Biochemist: How does a nanobody grip a surface where a few nonpolar side chains lie among many acidic and polar groups that are costly to pull out of water? That is the problem at this site on sarcosine oxidase subunit gamma, from Alphaproteobacteria.

The target is: MDAPASAGDWRYTAQGGRSEATFWGQGERPMMRLRCPADRRGVILSLPESGLPRPLVTIRTETTTRTLAMQPAGGEMILALGTEDALLDAMALSKGRFAVETQGLPPLIVPSWAEISRVIEDCR

The starting nanobody is: EVQLVESGGGLVQPGRSLTLSCAASGFTISNNLMGWYRQAPGKQRELVAAIGPDYARYADSVKGRFTISRDNAKNSIYLQMNSLRPEDTALYYCAAVILSKNRLYWGQGTQVTVSS

The two are predicted to dock like this:
């Protein structure tokens, strides 16, 4: 996990009992989102469409590596994690960044900023 | 069974120091992510500090003032809080991310109140 973090910033928004953190890349391109829906049933991870119907995403932190299937929804690819899933905490409590490697997309190295932890805690 | 027991909270004046302790049982802390969170009245719970296998990280609001540490022999983590401010007033929780169980566990919390 030696690659430098991808250029961009996390931004947090909350409205109507919903919250999200979006990692905005260059040109104001949304590269990744974590969302807490109003019903708090799970944390939803969103990535740009990959061109594949069910791409695999691998999330790598210094403590765990998980590979999960995503599904298309509304022009992006999504997956849901239970609100107490340890992967959420592995991302939020990472050394300073983690990798998101999605089939059909360039690898993304995101910083683990406070916005991630905030959205997770909104759902708990 | 997994238990986390916090201690060391109290009432202190601004600028003073306090050490929080969290004793763990039912699992070994050395292989797991551990952290301190806090919740002030009417606010969301927030991360204060976390300790992994070979690193520690801190919320920006506490960097340089708080230090998280681990004692594997005592199966405990600590939070050294220096230069305390009124905005540090909160209920402080110990948390364990137990990867083998894919679950997060919480202690009951210890109150820290910083007031003159």
């Amino acid at each position: 996990m030696d690659a430098p973090a991808s250029a961009g910033d996390w931004r947090y928004t909350a409205q109507g009992g919903r919250s999200e953190a979006t990692f905005w890349g260059q040109g104001e391109r949304p590269m990744m989102r974590l969302r807490c829906p109003a019903d708090r049933r799970g944390v939803i991870l969103s990535l740009p469409e990959s061109g594949l119907p069910r791409p695999l995403v691998t999330i790598r932190t210094e403590t765990t590596t998980r590979t999960l299937a995503m599904q298309p929804a509304g022009g992006e690819m999504i997956l849901a994690l239970g609100t107490e899933d340890a992967l959420l905490d592995a991302m939020a409590l990472s050394k300073g960044r983690f990798a998101v490697e999605t089939q059909g997309l360039p690898p993304l190295i995101v910083p683990s900023w406070a916005e991630i932890s905030r959205v997770i805690e909104d759902c708990r | 069974e997994v238990q986390l027991v916090e201690s060391g909270g109290g009432l202190v004046q601004p600028g003073r120091s306090l050490t929080l302790s969290c004793a763990a049982s039912g699992f070994t802390i050395s292989n797991n992510l551990m952290g301190w969170y806090r919740q002030a009245p009417g606010k969301q719970r927030e991360l204060v500090a976390a300790i992994g296998p070979d690193y520690a990280r801190y919320a920006d609001s506490v960097k340089g003032r708080f230090t998280i540490s681990r004692d594997n022999a005592k199966n405990s983590i600590y939070l050294q809080m220096n230069s305390l401010r009124p905005e540090d007033t909160a209920l402080y929780y110990c948390a364990a991310v137990i990867l083998s169980k894919n679950r997060l566990y919480w202690g009951q919390g210890t109150q820290v109140t910083v007031s003159s």

Structural biologist: Every structure and binding effect we discuss is computed, not measured. Numbering runs sequentially along each chain, with no antibody scheme. Each step mutates the parent, meaning the best nanobody so far.

Biochemist: What does R57Q do in CDR2?

Structural biologist: It gives a far poorer predicted binder. The parent's R57 hydrogen-bonds to the target backbone at A92, S94 and S112, and to the S112 side chain. Glutamine is shorter and neutral, so it may not sustain that network, though the variant has no reliable pose to inspect.

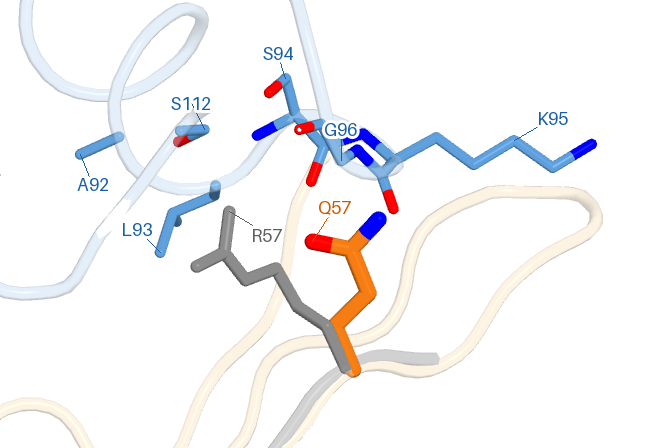
R57Q overlaid on the parent's pose near target A92, S94 and S112, with the old side chain gray, the new orange and target residues blue. Throughout, dashed lines are the polar contacts of just the one model drawn; the description keeps to bonds found in a majority of the models.

Biochemist: And R57H, with N102M in CDR3?

Structural biologist: That is also a far poorer predicted binder. It replaces both the arginine and an asparagine that hydrogen-bonds to the target's A86 backbone. Histidine has less reach, and methionine's side chain cannot donate that bond. The placement is uncertain, and either mutation could be responsible.

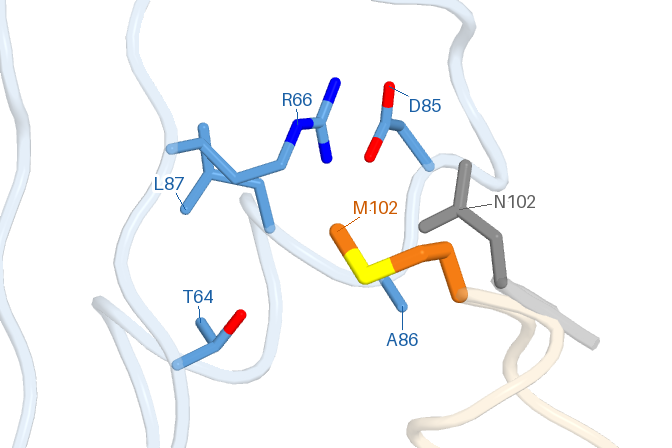
N102M overlaid on the parent's pose near target R66, D85 and A86.

Biochemist: What about Y55W in CDR2 with R103L in CDR3?

Structural biologist: Predicted binding is much poorer, with no dependable pose. The binder's Y55 rests against target E62, S94 and K95 and hydrogen-bonds to the L93 backbone, whereas its R103 only grazes target E84 and A86. That makes the tyrosine's loss the likelier cause.

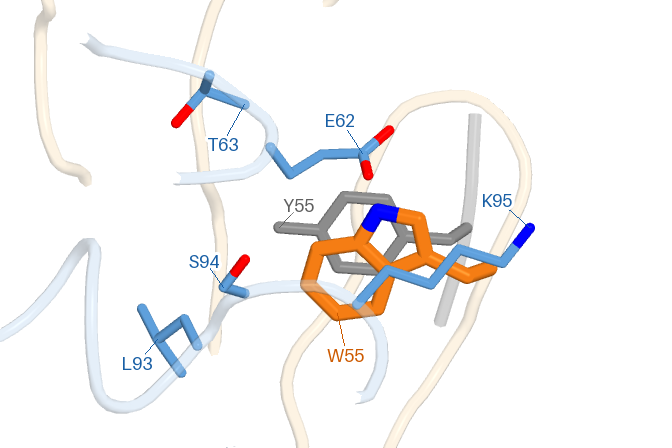
Y55W beside target E62, S94 and K95.

Biochemist: And Y55W alone?

Structural biologist: Again a far poorer predicted binder, so this mutation suffices in this parent. The larger ring may be hard to seat while keeping the bond to target L93, but no trustworthy pose emerges to confirm that.

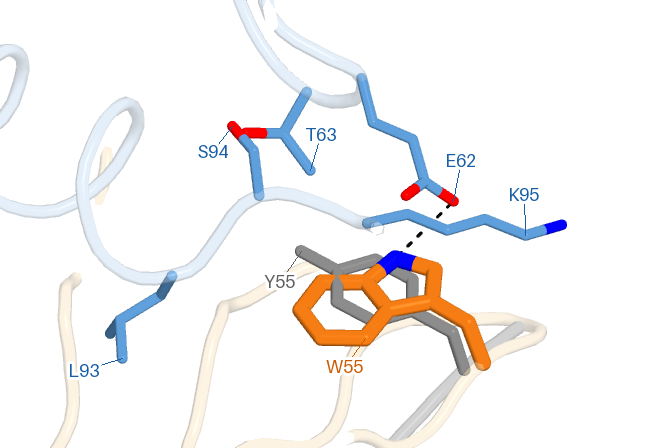
Y55W near target E62, L93 and K95.

Biochemist: How does R57K fare?

Structural biologist: It is a better predicted binder and becomes the parent. Lysine keeps the hydrogen bonds to target A92, S94 and S112, while its packing shifts from S112 to L93. Set beside glutamine and histidine, this suggests that the target's oxygen atoms here favor a long, positively charged donor.

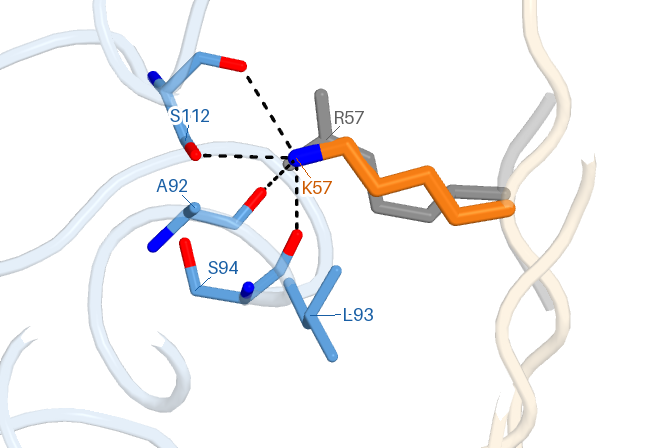
R57K among target A92, L93, S94 and S112.

Biochemist: With K57 in place, what does Y55F do?

Structural biologist: It makes a poorer predicted binder. The ring still lies against target E62, S94 and K95, but without the hydroxyl, the hydrogen bond to the L93 backbone disappears. That bond apparently adds something that packing alone cannot supply.

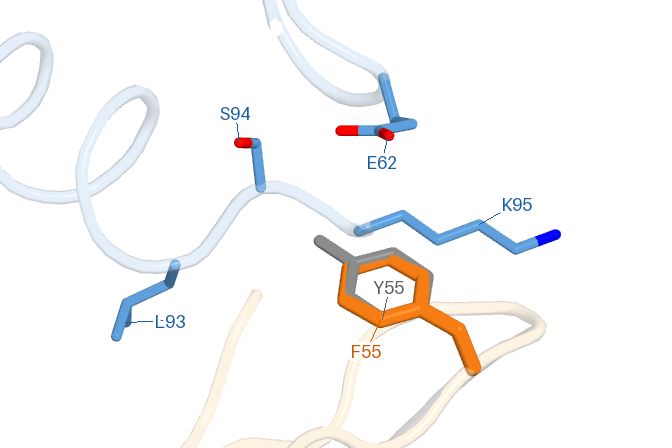
Y55F beside target E62, L93, S94 and K95.

Biochemist: What happens with V97Y and L104K in CDR3?

Structural biologist: The pair is a far poorer predicted binder. In the parent, V97 sits against target A86 and D89, and L104 also meets that aspartate. Lysine near an acid sounds attractive, but it may spoil the fit, or tyrosine may crowd the target's helix. Without a settled pose, both remain guesses.

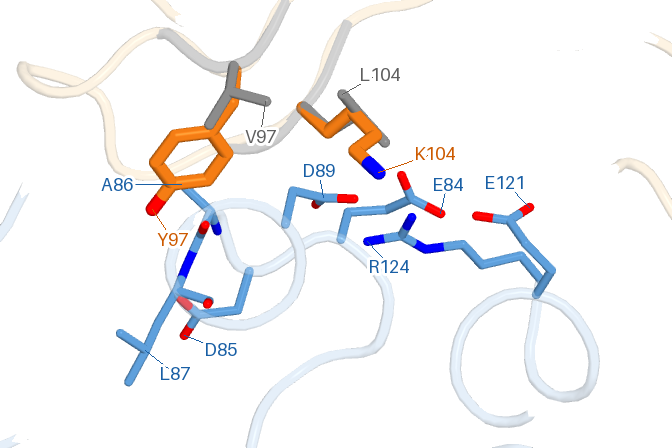
V97Y and L104K overlaid on the parent's pose near target A86 and D89.

Biochemist: And L104Y by itself?

Structural biologist: A much poorer predicted binder, with no clear placement. The space where leucine meets target D89 may not accommodate a long, rigid ring.

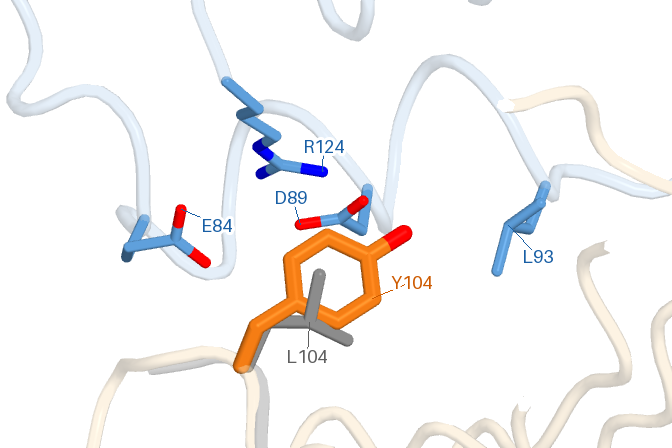
L104Y overlaid on the parent's pose near target D89 and R124.

Biochemist: Over in CDR1, what about L33E?

Structural biologist: Predicted binding is far poorer, and the pose is uncertain. The parent's L33 nestles against target T63 and L93. Glutamate would probably bury a charge there with no partner to repay the loss of water.

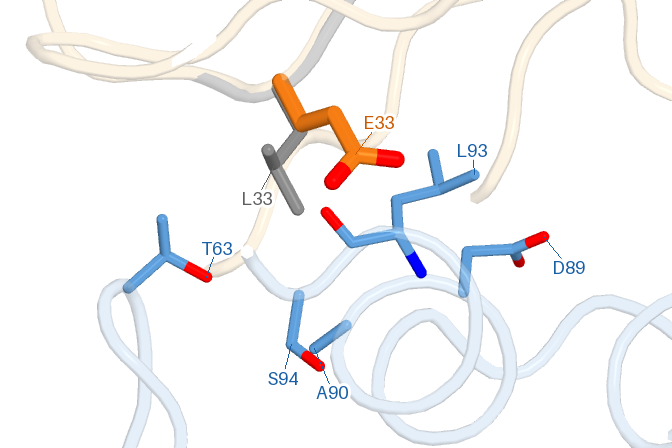
L33E overlaid on the parent's pose near target T63, A90 and L93.

Biochemist: And the same substitution in CDR3, L99E?

Structural biologist: That is a better predicted binder, and it is carried forward. Leucine packs against target T63, while glutamate only brushes T63 and T64, so the contacts do not explain the gain. Perhaps this position is exposed enough to suit a long, charged side chain.

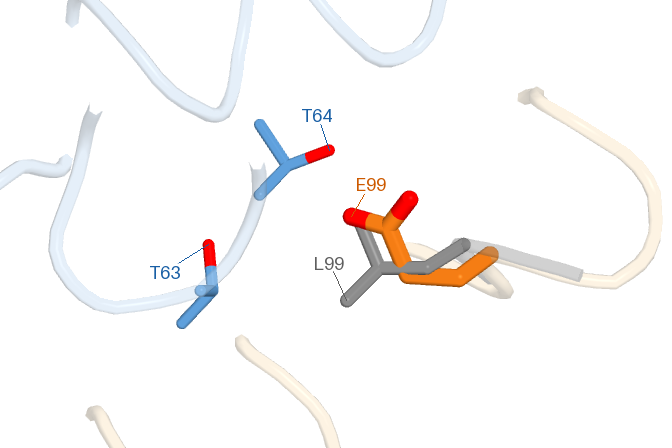
L99E beside target T63 and T64.

Biochemist: What comes of E99T with R103H?

Structural biologist: A poorer predicted binder. Threonine keeps the light contact with target T63 and T64, and histidine now lies against target E84 and hydrogen-bonds to its backbone. Binder Y37 and N102 also gain hydrogen bonds to target D89 and D85, respectively. The added contacts leave the decline unexplained, and neither mutation is isolated.

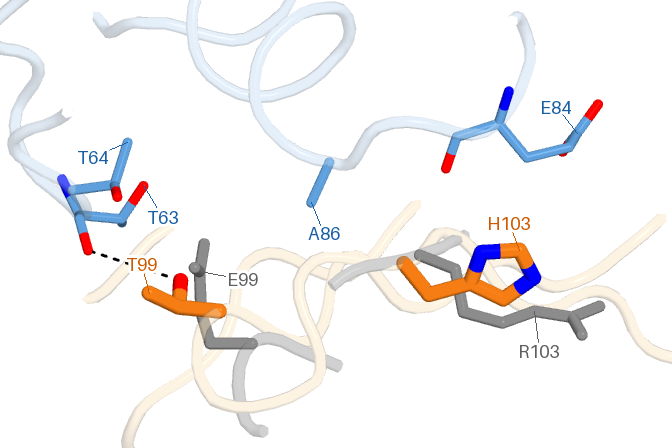
E99T and R103H with target T63, T64, E84 and A86.

Biochemist: How about A50Y and P53N in CDR2?

Structural biologist: This step yields a far poorer predicted binder that cannot be placed reliably. The parent's A50 touches target L93, and its P53 touches target T63. Tyrosine could overfill the alanine's space, or losing proline could loosen the loop.

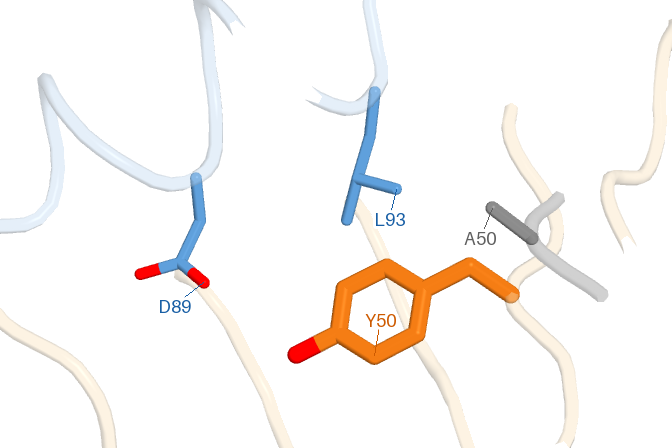
A50Y near target D89 and L93.

Biochemist: And Y55R with E99D?

Structural biologist: Also a far poorer predicted binder, its pose unresolved. Arginine removes the ring lying against target E62, S94 and K95, while aspartate shortens a side chain near target T63 and T64. I suspect the ring, but this step cannot separate them.

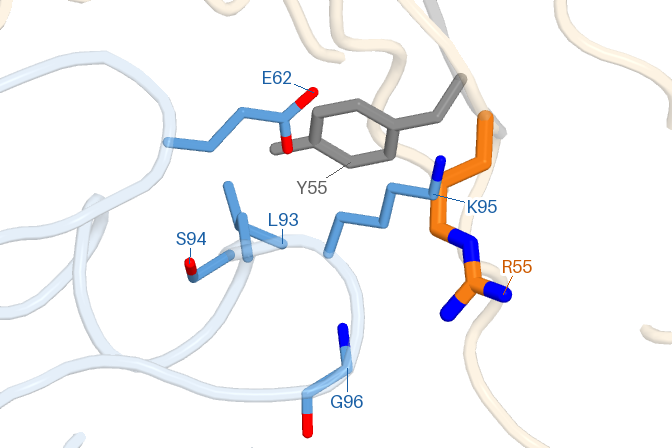
Y55R near target E62, S94 and K95.

Biochemist: What does I98D do in CDR3?

Structural biologist: Predicted binding is about unchanged, so the parent stays. Isoleucine has no consistent target contact, and aspartate just skims target A86. Binder E99 settles against target T64. Binder N102 gains a hydrogen bond to target D85 and now bonds to the A86 backbone through its side chain instead of its own backbone. These shifts bring no clear net benefit.

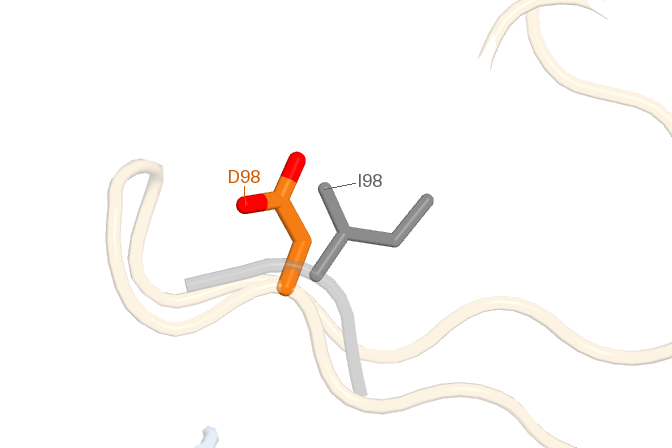
I98D, with no target residue close enough to draw.

Biochemist: What about L33V with A50D?

Structural biologist: That is a far poorer predicted binder, without a reliable pose. In the parent, both positions touch target L93, and L33 also reaches target A90. The shorter valine may leave a gap, while aspartate would put a charge against a nonpolar side chain. Either could account for the loss.

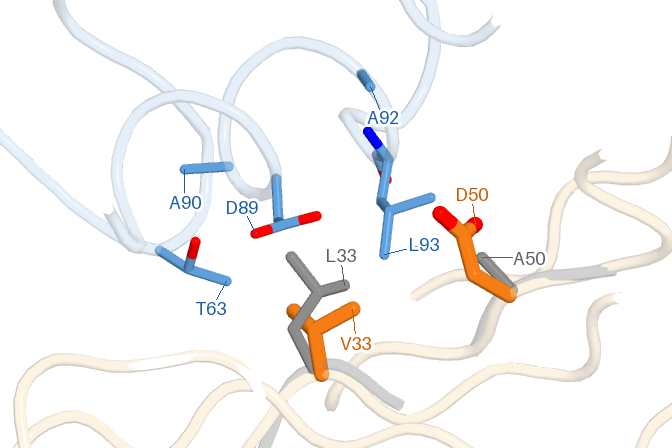
L33V and A50D overlaid on the parent's pose near target A90 and L93.

Biochemist: And I98D together with A56T in CDR2?

Structural biologist: The pair is a better predicted binder, and both mutations enter the parent. D98 again skims target A86, and binder N102 rearranges as before. Since I98D alone changes little, A56T appears to make the difference, possibly in concert with it. Neither alanine nor threonine there contacts the target consistently, so any effect may be indirect, perhaps through binder neighbors Y55 and K57.

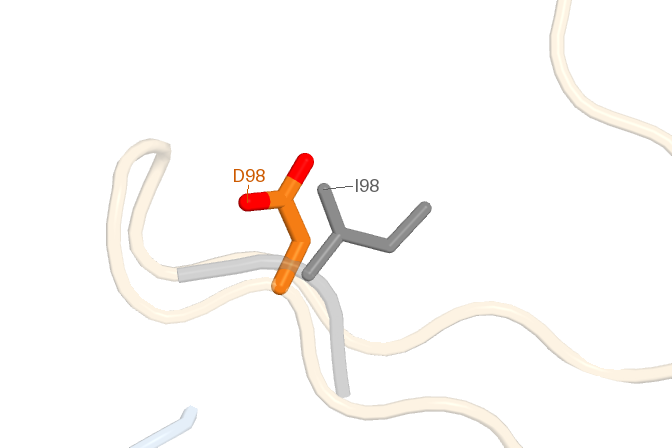
I98D, with no target residue near enough to be shown.

Biochemist: How do L33P and Y55W fare together?

Structural biologist: They give a much poorer predicted binder of uncertain placement. The parent's L33 lies against target T63, A90 and L93, and its Y55 against target E62, L93, S94 and K95. Proline lacks leucine's reach and could distort the binder's backbone, though this step alone cannot clear the tryptophan.

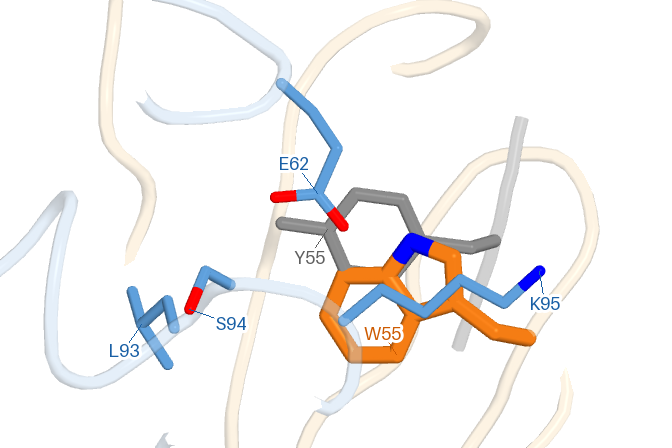
Y55W near target E62, L93, S94 and K95.

Biochemist: And Y55W alone in this parent?

Structural biologist: It is about as good a predicted binder as the parent, which keeps its tyrosine. Tryptophan loses the packing against target L93 but still bonds to that backbone and rests against E62, S94 and K95. Binder L47 also gains contact with target S117. This points to proline as the problem in the previous step. Since Y55W is so damaging in the starting nanobody, its cost seems to depend on the other mutations present.

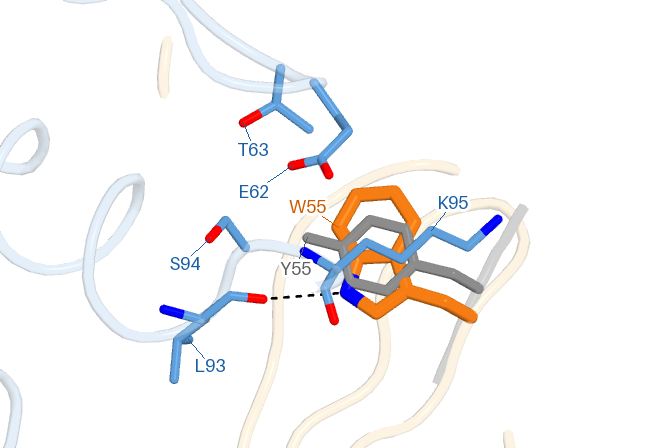
Y55W beside target E62, T63, L93, S94 and K95.

Biochemist: Which nanobody comes out best overall?

Structural biologist: The one carrying A56T, R57K, I98D and L99E. It is a far better predicted binder than the start, with a confidently modelled interface.

Its sequence is: EVQLVESGGGLVQPGRSLTLSCAASGFTISNNLMGWYRQAPGKQRELVAAIGPDYTKYADSVKGRFTISRDNAKNSIYLQMNSLRPEDTALYYCAAVDESKNRLYWGQGTQVTVSS

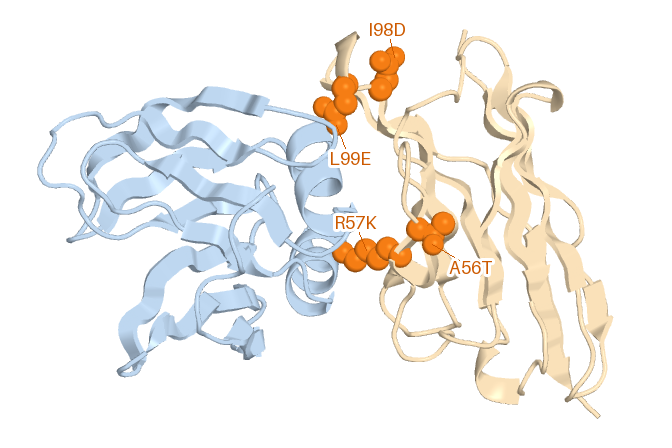
The whole final complex, with the target pale blue, the binder pale orange and the side chains that differ from the start as orange spheres.

Biochemist: So what does this target want from a binder?

Structural biologist: The predictions favor a snug nonpolar cover for target L93, supplied by binder L33, L47 and A50. Beside it, the target's backbone wants hydrogen-bond donors. Binder position 57 does best with lysine, which reaches target A92, S94 and S112. Position 55 suits an aromatic ring that can also donate a bond, with tyrosine more dependable than tryptophan.

In CDR3, the favored design keeps aliphatic V97 and L104 against target D89. Polar contacts complete the interface: binder E99 bonds to target T64, and binder N102 to target R66, D85 and A86. In the framework, R45 pairs with target E121 and Q44 bonds to target D122, though no step tests those two.

The predictions argue against charge or proline at binder position 33, a shorter neutral side chain at 57, losing the donor at 55, and tyrosine at 104. Bulk or charge at 50 and bulk at 97 also look risky, though those appear only in paired mutations.